User: The target is a DUF951 domain-containing protein from Chloroflexota: MLPDLQLNDRLRLRKPHPCGSYEWTVVRLGADIGLECCKCKRRVLLTRRELSRRLKAILPQGEKNGQ

The starting nanobody, numbered sequentially like the target, is: QVQLQESGGGLVQAGGSLRLSCAASGTTFSINIPGWYRQAPGKERELVASIISEGITYYADSVKGRFTISRDNAKNTVYLQMNSLKPEDTAVYYCAVLPFRGGYYRPDEIYWGQGTQVTVSS

Here is the predicted structure of the unmutated complex.
Amino acid sequence: MLPDLQLNDRLRLRKPHPCGSYEWTVVRLGADIGLECCKCKRRVLLTRRELSRRLKAILPQGEKNGQ
Amino acid sequence: QVQLQESGGGLVQAGGSLRLSCAASGTTFSINIPGWYRQAPGKERELVASIISEGITYYADSVKGRFTISRDNAKNTVYLQMNSLKPEDTAVYYCAVLPFRGGYYRPDEIYWGQGTQVTVSS
Repeated sequence: MLPDLQLNDRLRLRKPHPCGSYEWTVVRLGADIGLECCKCKRRVLLTRRELSRRLKAILPQGEKNGQ
Repeated sequence: QVQLQESGGGLVQAGGSLRLSCAASGTTFSINIPGWYRQAPGKERELVASIISEGITYYADSVKGRFTISRDNAKNTVYLQMNSLKPEDTAVYYCAVLPFRGGYYRPDEIYWGQGTQVTVSS
């Protein structure tokens, strides 16, 4: 089950983008979810079902700020 | 239709080299992201190397410094130069292209080649 996503959520996926990064930022919400690679800034579009299969974790937004 | 033809696989002794080639038809590499993946028996297919754009490449940690991906846009061909081969590099190697459509790359629409066997003996 895909949790409620918000714009700018940071996600870690099971398999890397071809640039080698596993981390993505949500840049589009809708029937399909747009993700921007945190390293190379390229955007991918995934269905919610596909994203649910690939999602490893939603990363805390404030974890670095709260140190 | 998109077709990818790999060549250059084979049997090689550890420490040796091979060069894989992937010729594309029905698409170009200029906007799409070409890459090499491999799958060893009993393991999931893994990304080995890709060309994200001119001058920007990715390599898996296990092959960094030993493998080099390159492309020849005039021939619509991507290459994988594999040096200092190790037995753990033994796998079927797949050429793949991540397409760009409608402002986004589409991981669910990756085009795959048929694969070429690389076997590295000790």

Advisor: All structures and effects on binding here are computed predictions, not measurements.

User: The nanobody's Ser50 rests against the target's Pro18 and hydrogen-bonds to its backbone. What does Ser50Phe do?

Advisor: It is predicted to impair binding, and no reliable pose emerges. Phenylalanine lacks the hydroxyl and is probably too bulky here.

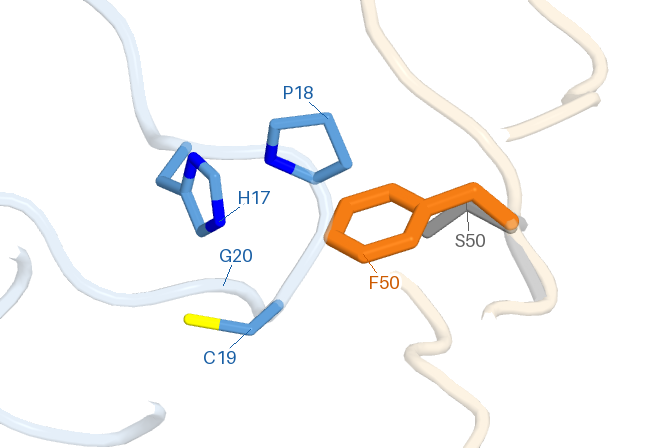
Ser50Phe overlaid on the earlier pose near target Pro18, with the old side chain gray, the new orange and target residues blue. Each close-up shows one of several predicted models, with close polar atoms joined by dashes; the discussion ignores those that don't recur across predictions.

User: In CDR3, Tyr104 touches target Arg28 and residues 43–45, while Tyr105 touches Arg42 and Val44 and forms backbone hydrogen bonds with Arg43 and Leu45. What about Tyr104Trp + Tyr105Arg?

Advisor: This mutant underperforms badly in silico, without a convincing pose. Tryptophan may crowd the strand, or arginine may repel the target's arginines.

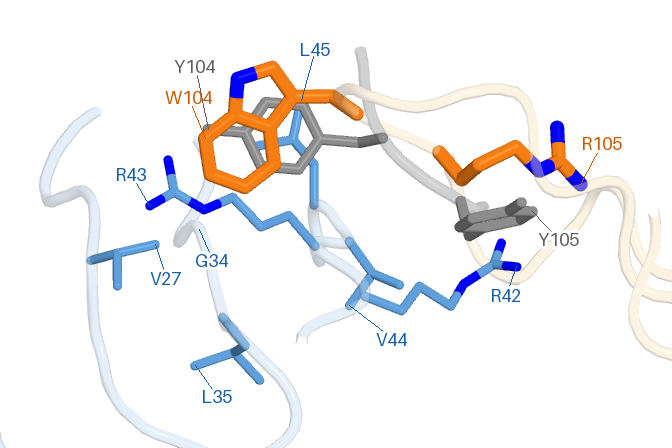
Tyr104Trp + Tyr105Arg beside target residues 42–45.

User: Ile33 in CDR1 contacts target Pro18, and Ile52 in CDR2 contacts Pro18, Cys19 and Arg42. And Ile33Leu + Ile52Phe?

Advisor: The pair is expected to enhance affinity and becomes the running best. Leu33 keeps its contact, Phe52 additionally reaches target His17, and the binder's Glu54 gains a salt bridge with Arg42. The ring may cover this loop more fully, though either replacement could contribute.

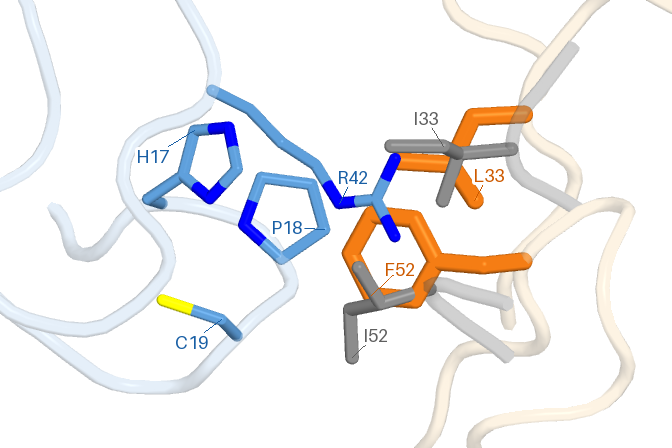
Ile33Leu + Ile52Phe with target His17, Pro18, Cys19 and Arg42.

User: Phe52 spans those four target residues, and CDR3's Asp108 grazes target residues 45–47 and Glu50. How does Phe52Ser + Asp108Tyr fare?

Advisor: It is predicted to be damaging. Tyr108 settles against target residues 45–47, but Ser52 only brushes Arg42, and the binder's Arg106 leaves Leu45. The new packing apparently cannot repay these losses.

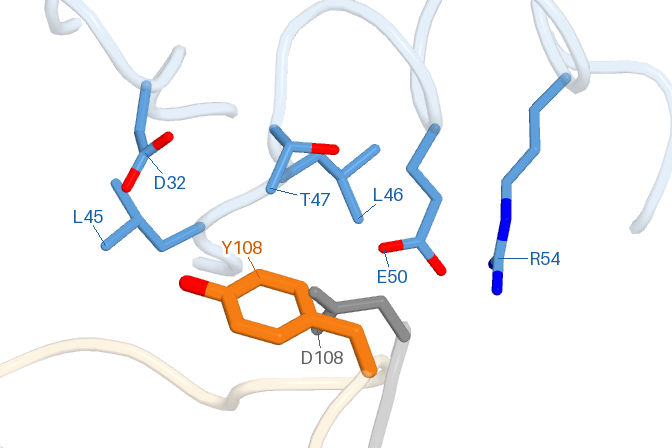
Asp108Tyr near target Leu45, Leu46 and Thr47.

User: Glu54 pairs with target Arg42, and Tyr105 lies along the Arg42–Leu45 strand. What of Glu54Asp + Tyr105Glu?

Advisor: This mutant outperforms the running best in silico and replaces it. Asp54 retains the salt bridge, while Glu105 keeps the backbone pairing and adds a hydrogen bond to target His17. An acid plausibly suits these basic surroundings, although the pair shares the credit.

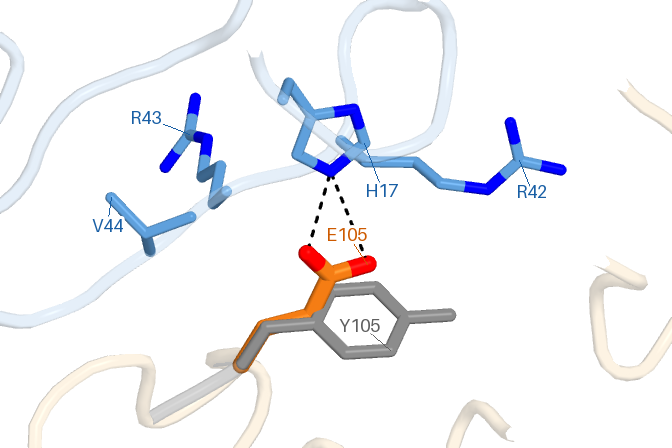
Tyr105Glu with target His17 and residues 42–44.

User: Leu33 touches target Pro18, and Tyr104 covers Arg43, Val44 and Leu45. What happens with Leu33Tyr + Tyr104Arg?

Advisor: Affinity is expected to drop sharply, and the complex cannot be placed reliably. Crowding at Pro18 or positive charge near Arg43 could be responsible.

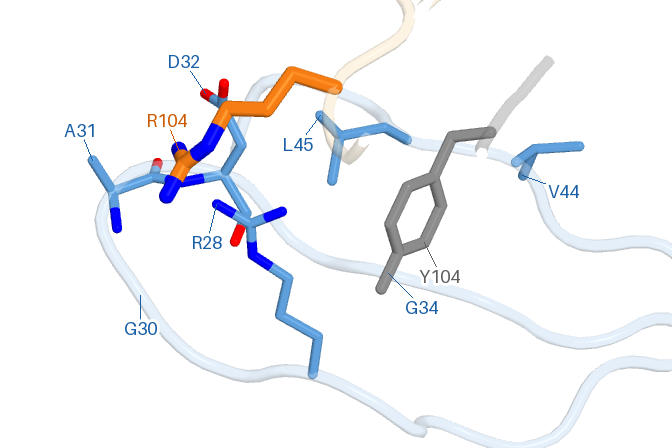
Tyr104Arg overlaid on the earlier pose near target Arg28, Val44 and Leu45.

User: Asp108 now sits against the target's Glu50. What does Asp108Gly do?

Advisor: It is predicted to be advantageous and is carried forward. Gly108 only skims target Leu46, Glu50 and Arg54, so the benefit may come from removing repulsion between two acids or freeing the loop.

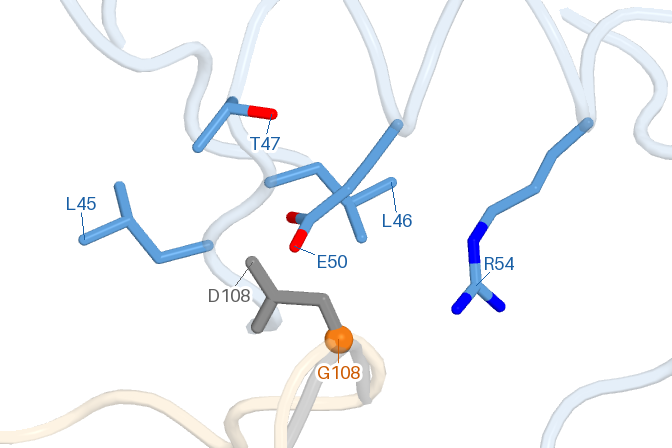
Asp108Gly near target Leu46, Glu50 and Arg54.

User: Tyr58 in CDR2 lies over target Pro18, Cys19 and Gly20. And Tyr58Asn?

Advisor: It is predicted to be tolerated, leaving the running best unchanged. Asn58 still touches Cys19 and hydrogen-bonds to Pro18's backbone, which may offset the lost ring.

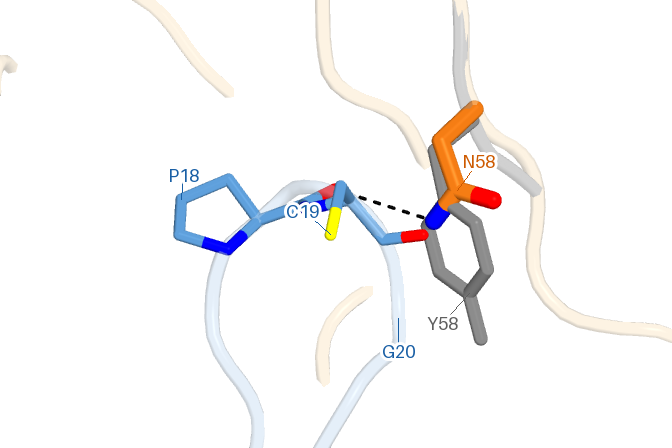
Tyr58Asn beside target Pro18, Cys19 and Gly20.

User: Tyr104 still covers target residues 43–45. What about Tyr104Arg alone?

Advisor: It is predicted to impair binding severely, with no dependable pose, so this replacement could suffice to explain the earlier pair. Arginine likely gives up flat packing while bringing positive charge toward the target's arginines.

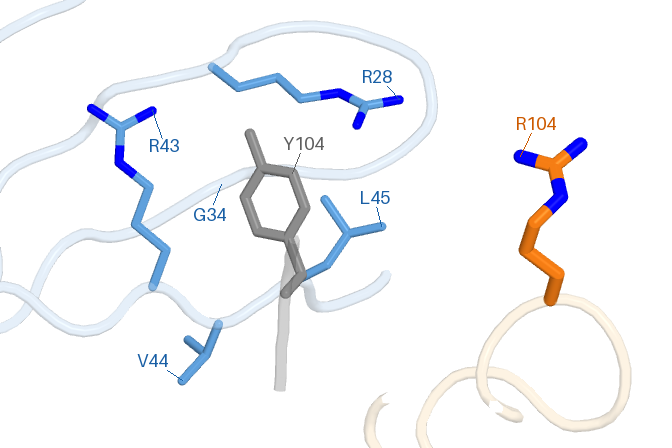
Tyr104Arg overlaid on the earlier pose near target Arg28 and residues 43–45.

User: Arg106 contacts target Leu45, and Gly108 skims Leu46, Glu50 and Arg54. How about Arg106His + Gly108His?

Advisor: The mutant underperforms in silico. His106 keeps Leu45 and His108 meets Thr47 and Glu50, but the binder's framework Arg45 loses a backbone hydrogen bond to target Lys15. The nanobody may sit slightly differently, with neither histidine singled out.

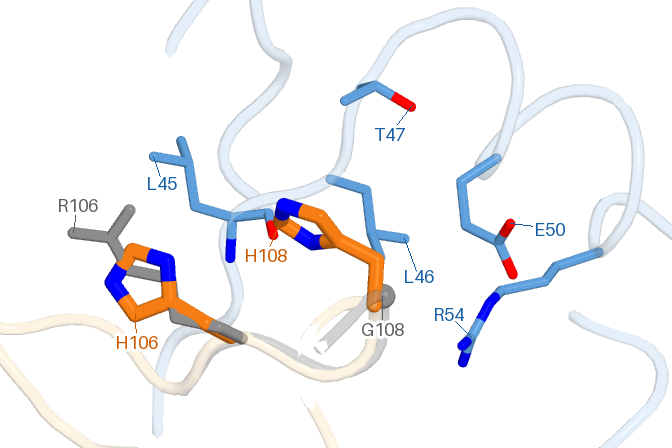
Arg106His + Gly108His near target Leu45, Thr47 and Glu50.

User: Phe52 contacts target residues 17–19 and Arg42, and Glu105 bonds to His17. What follows from Phe52Leu + Glu105Leu?

Advisor: A large reduction in affinity is expected. Leu52 touches only Arg42, and Leu105 keeps the strand pairing but loses His17. Backbone bonds to target Lys15 and Arg54 also disappear. Both leucines seem to loosen the hold on the His17 loop.

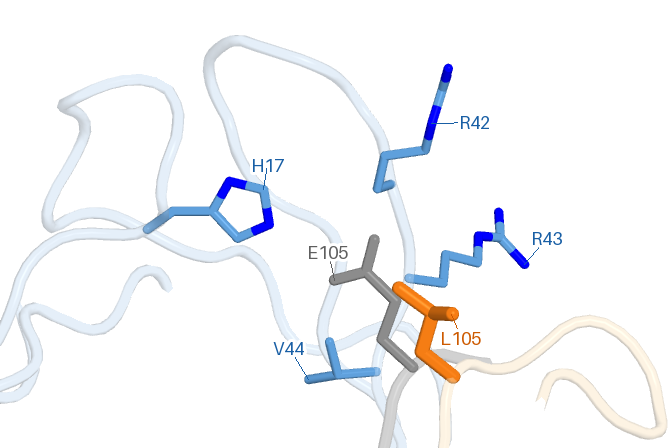
Glu105Leu with target His17 and residues 42–44.

User: Glu105 touches target Val44 as well as His17. What if it is reverted alone, as Glu105Tyr?

Advisor: That is predicted to be highly damaging, and no trustworthy pose results. Tyrosine was accommodated in earlier designs, but this one appears to rely on the carboxylate by His17.

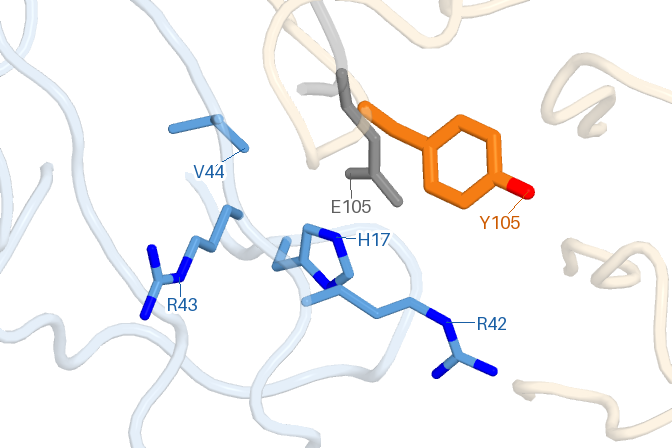
Glu105Tyr overlaid on the earlier pose near target His17 and Val44.

User: Ser50 bonds to target Pro18's backbone, and Phe52 covers the same loop. And Ser50Thr + Phe52Ile?

Advisor: In silico, this falls far below the running best. The pose shifts, Thr50 touches Pro18 without the hydrogen bond, Ile52 reaches only Arg42, and the binder's Asp54 loses its salt bridge. Two branched side chains may fit the loop poorly.

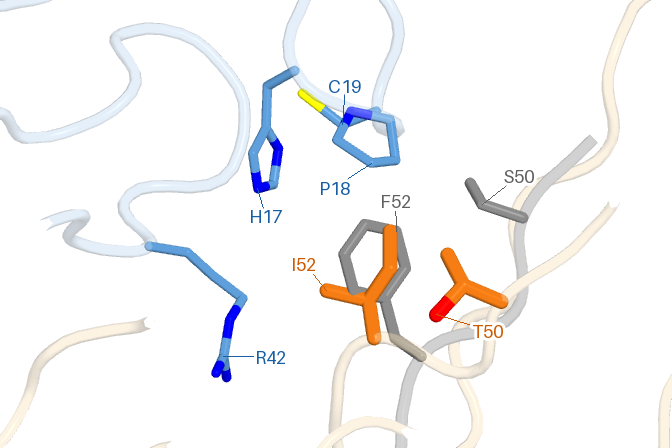
Ser50Thr + Phe52Ile with target residues 17–19 and Arg42.

User: Phe52 bridges target residues 17–19 and Arg42. What does Phe52Leu do by itself?

Advisor: It is expected to reduce affinity greatly. Leu52 retains Pro18 and Arg42 but misses His17 and Cys19. The binder's Ser50 also leaves Pro18, and Tyr58 leaves Gly20, suggesting that the ring helps seat all of CDR2.

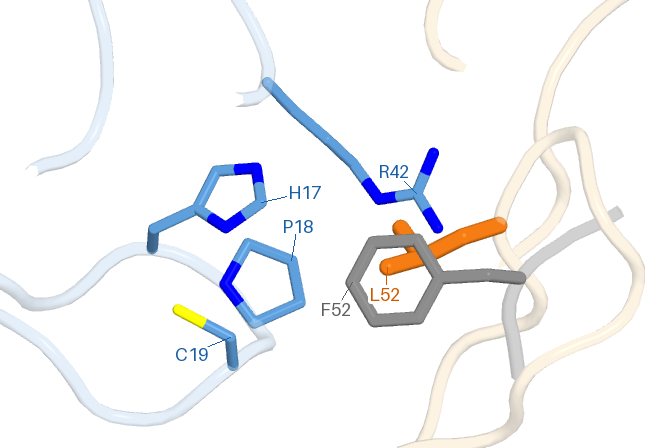
Phe52Leu with target residues 17–19 and Arg42.

User: Glu105 bonds to target His17, and Gly108 lies near Glu50. What about Glu105Tyr + Gly108Asp?

Advisor: This double reversion is predicted to impair binding heavily. Tyr105 keeps the backbone pairing but trades His17 for Arg42, and Asp108 grazes Leu45 and Thr47. The binder's Ser50 and Leu98 stop packing against Pro18, consistent with Glu105 helping to anchor that loop.

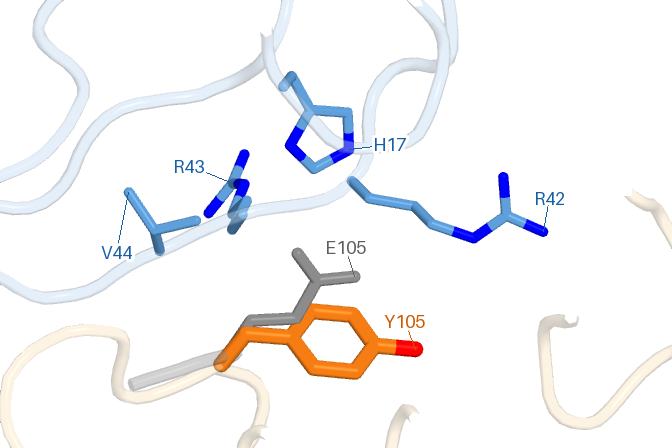
Glu105Tyr with target His17 and residues 42–44.

User: Ser50 bonds to target Pro18, and Gly103 in CDR3 brushes Arg43. How does Ser50Val + Gly103Tyr fare?

Advisor: It underperforms by a wide margin in silico, with no reliable pose. Valine cannot supply serine's hydrogen bond, and tyrosine may restrict CDR3; either could be the cause.

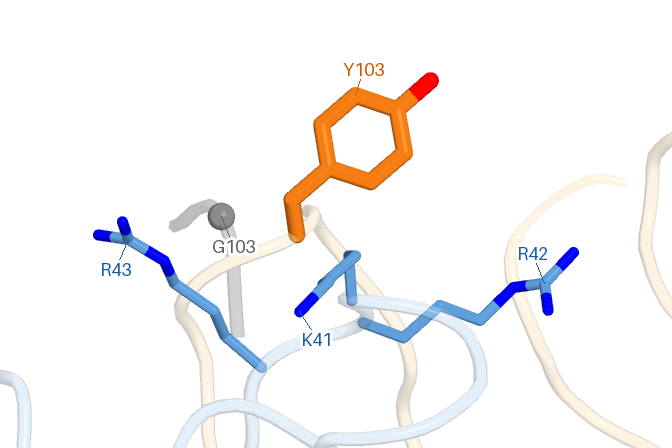
Gly103Tyr overlaid on the earlier pose near target Lys41, Arg42 and Arg43.

User: Ile56 in CDR2 grazes target Arg42, and Arg106 contacts Leu45. And Ile56Ser + Arg106Tyr?

Advisor: The pair is predicted to improve binding and becomes the running best. Both positions keep the same partners, so the contacts leave the gain unexplained. Tyrosine may suit the nonpolar Leu45 better, but its effect is not isolated.

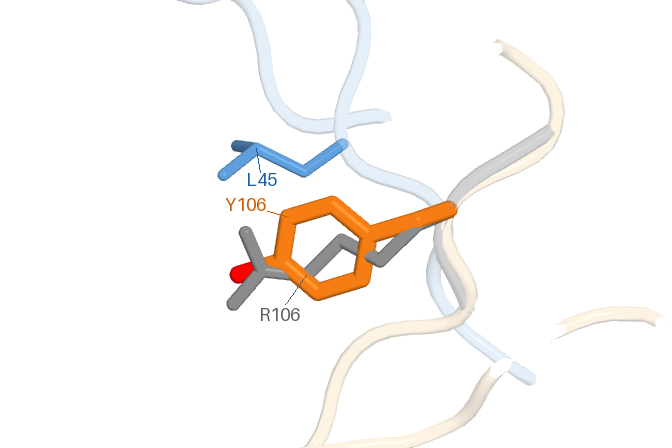
Arg106Tyr beside target Leu45.

User: In CDR3, Leu98 touches target Pro18, while Pro107 touches Val44 and Leu46 and makes a backbone hydrogen bond to Arg54. What of Leu98Tyr + Pro107Leu?

Advisor: It is predicted to be very damaging. Tyr98 keeps Pro18, and Leu107 keeps Val44 and Arg54 while exchanging Leu46 for Trp24. So little contact change hardly explains the loss; proline's rigidity may matter, or tyrosine may be too large.

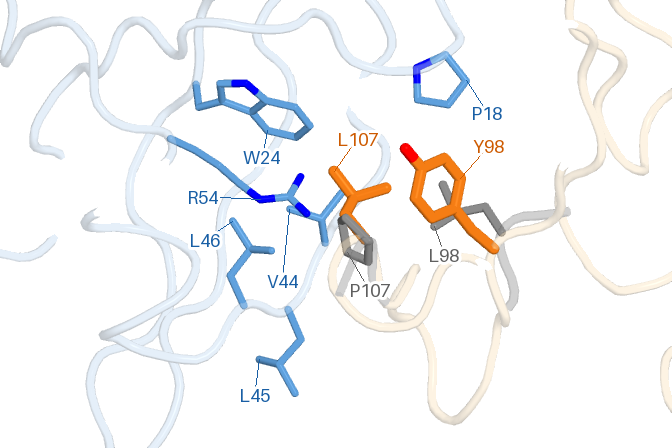
Leu98Tyr + Pro107Leu near target Pro18, Trp24, Val44 and Leu46.

User: Which design is best overall?

Advisor: The one carrying Ile33Leu + Ile52Phe + Glu54Asp + Ile56Ser + Tyr105Glu + Arg106Tyr + Asp108Gly. It far outperforms the start in silico and has a confidently predicted interface.

Its sequence is: QVQLQESGGGLVQAGGSLRLSCAASGTTFSINLPGWYRQAPGKERELVASIFSDGSTYYADSVKGRFTISRDNAKNTVYLQMNSLKPEDTAVYYCAVLPFRGGYEYPGEIYWGQGTQVTVSS

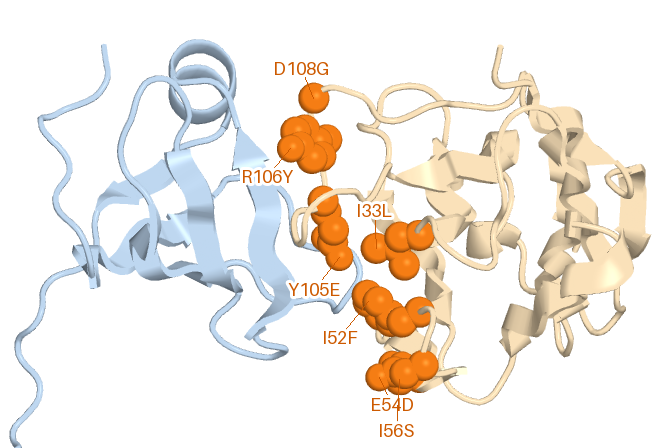
The final complex, with the target pale blue, the binder pale orange and changed side chains as orange spheres.

User: What does this target want from a binder?

Advisor: The predictions favor holding its His17–Gly20 loop and its Arg42–Leu46 strand together. At the loop, the binder benefits from a small hydrogen-bonding Ser50 and an aromatic Phe52, with leucines at 33 and 98 flanking target Pro18. Position 58 accepts tyrosine or asparagine.

Along the strand, they favor Tyr104 for packing and Glu105, which pairs with the backbone while reaching target His17. The best design also has Tyr106 and Pro107 on nonpolar residues and an acid at 54 facing target Arg42. Glycine is preferred to aspartate at 108, near target Glu50.

The predictions argue against bulk at binder position 50, smaller nonaromatic residues at 52, arginine at 104 and giving up the glutamate at 105.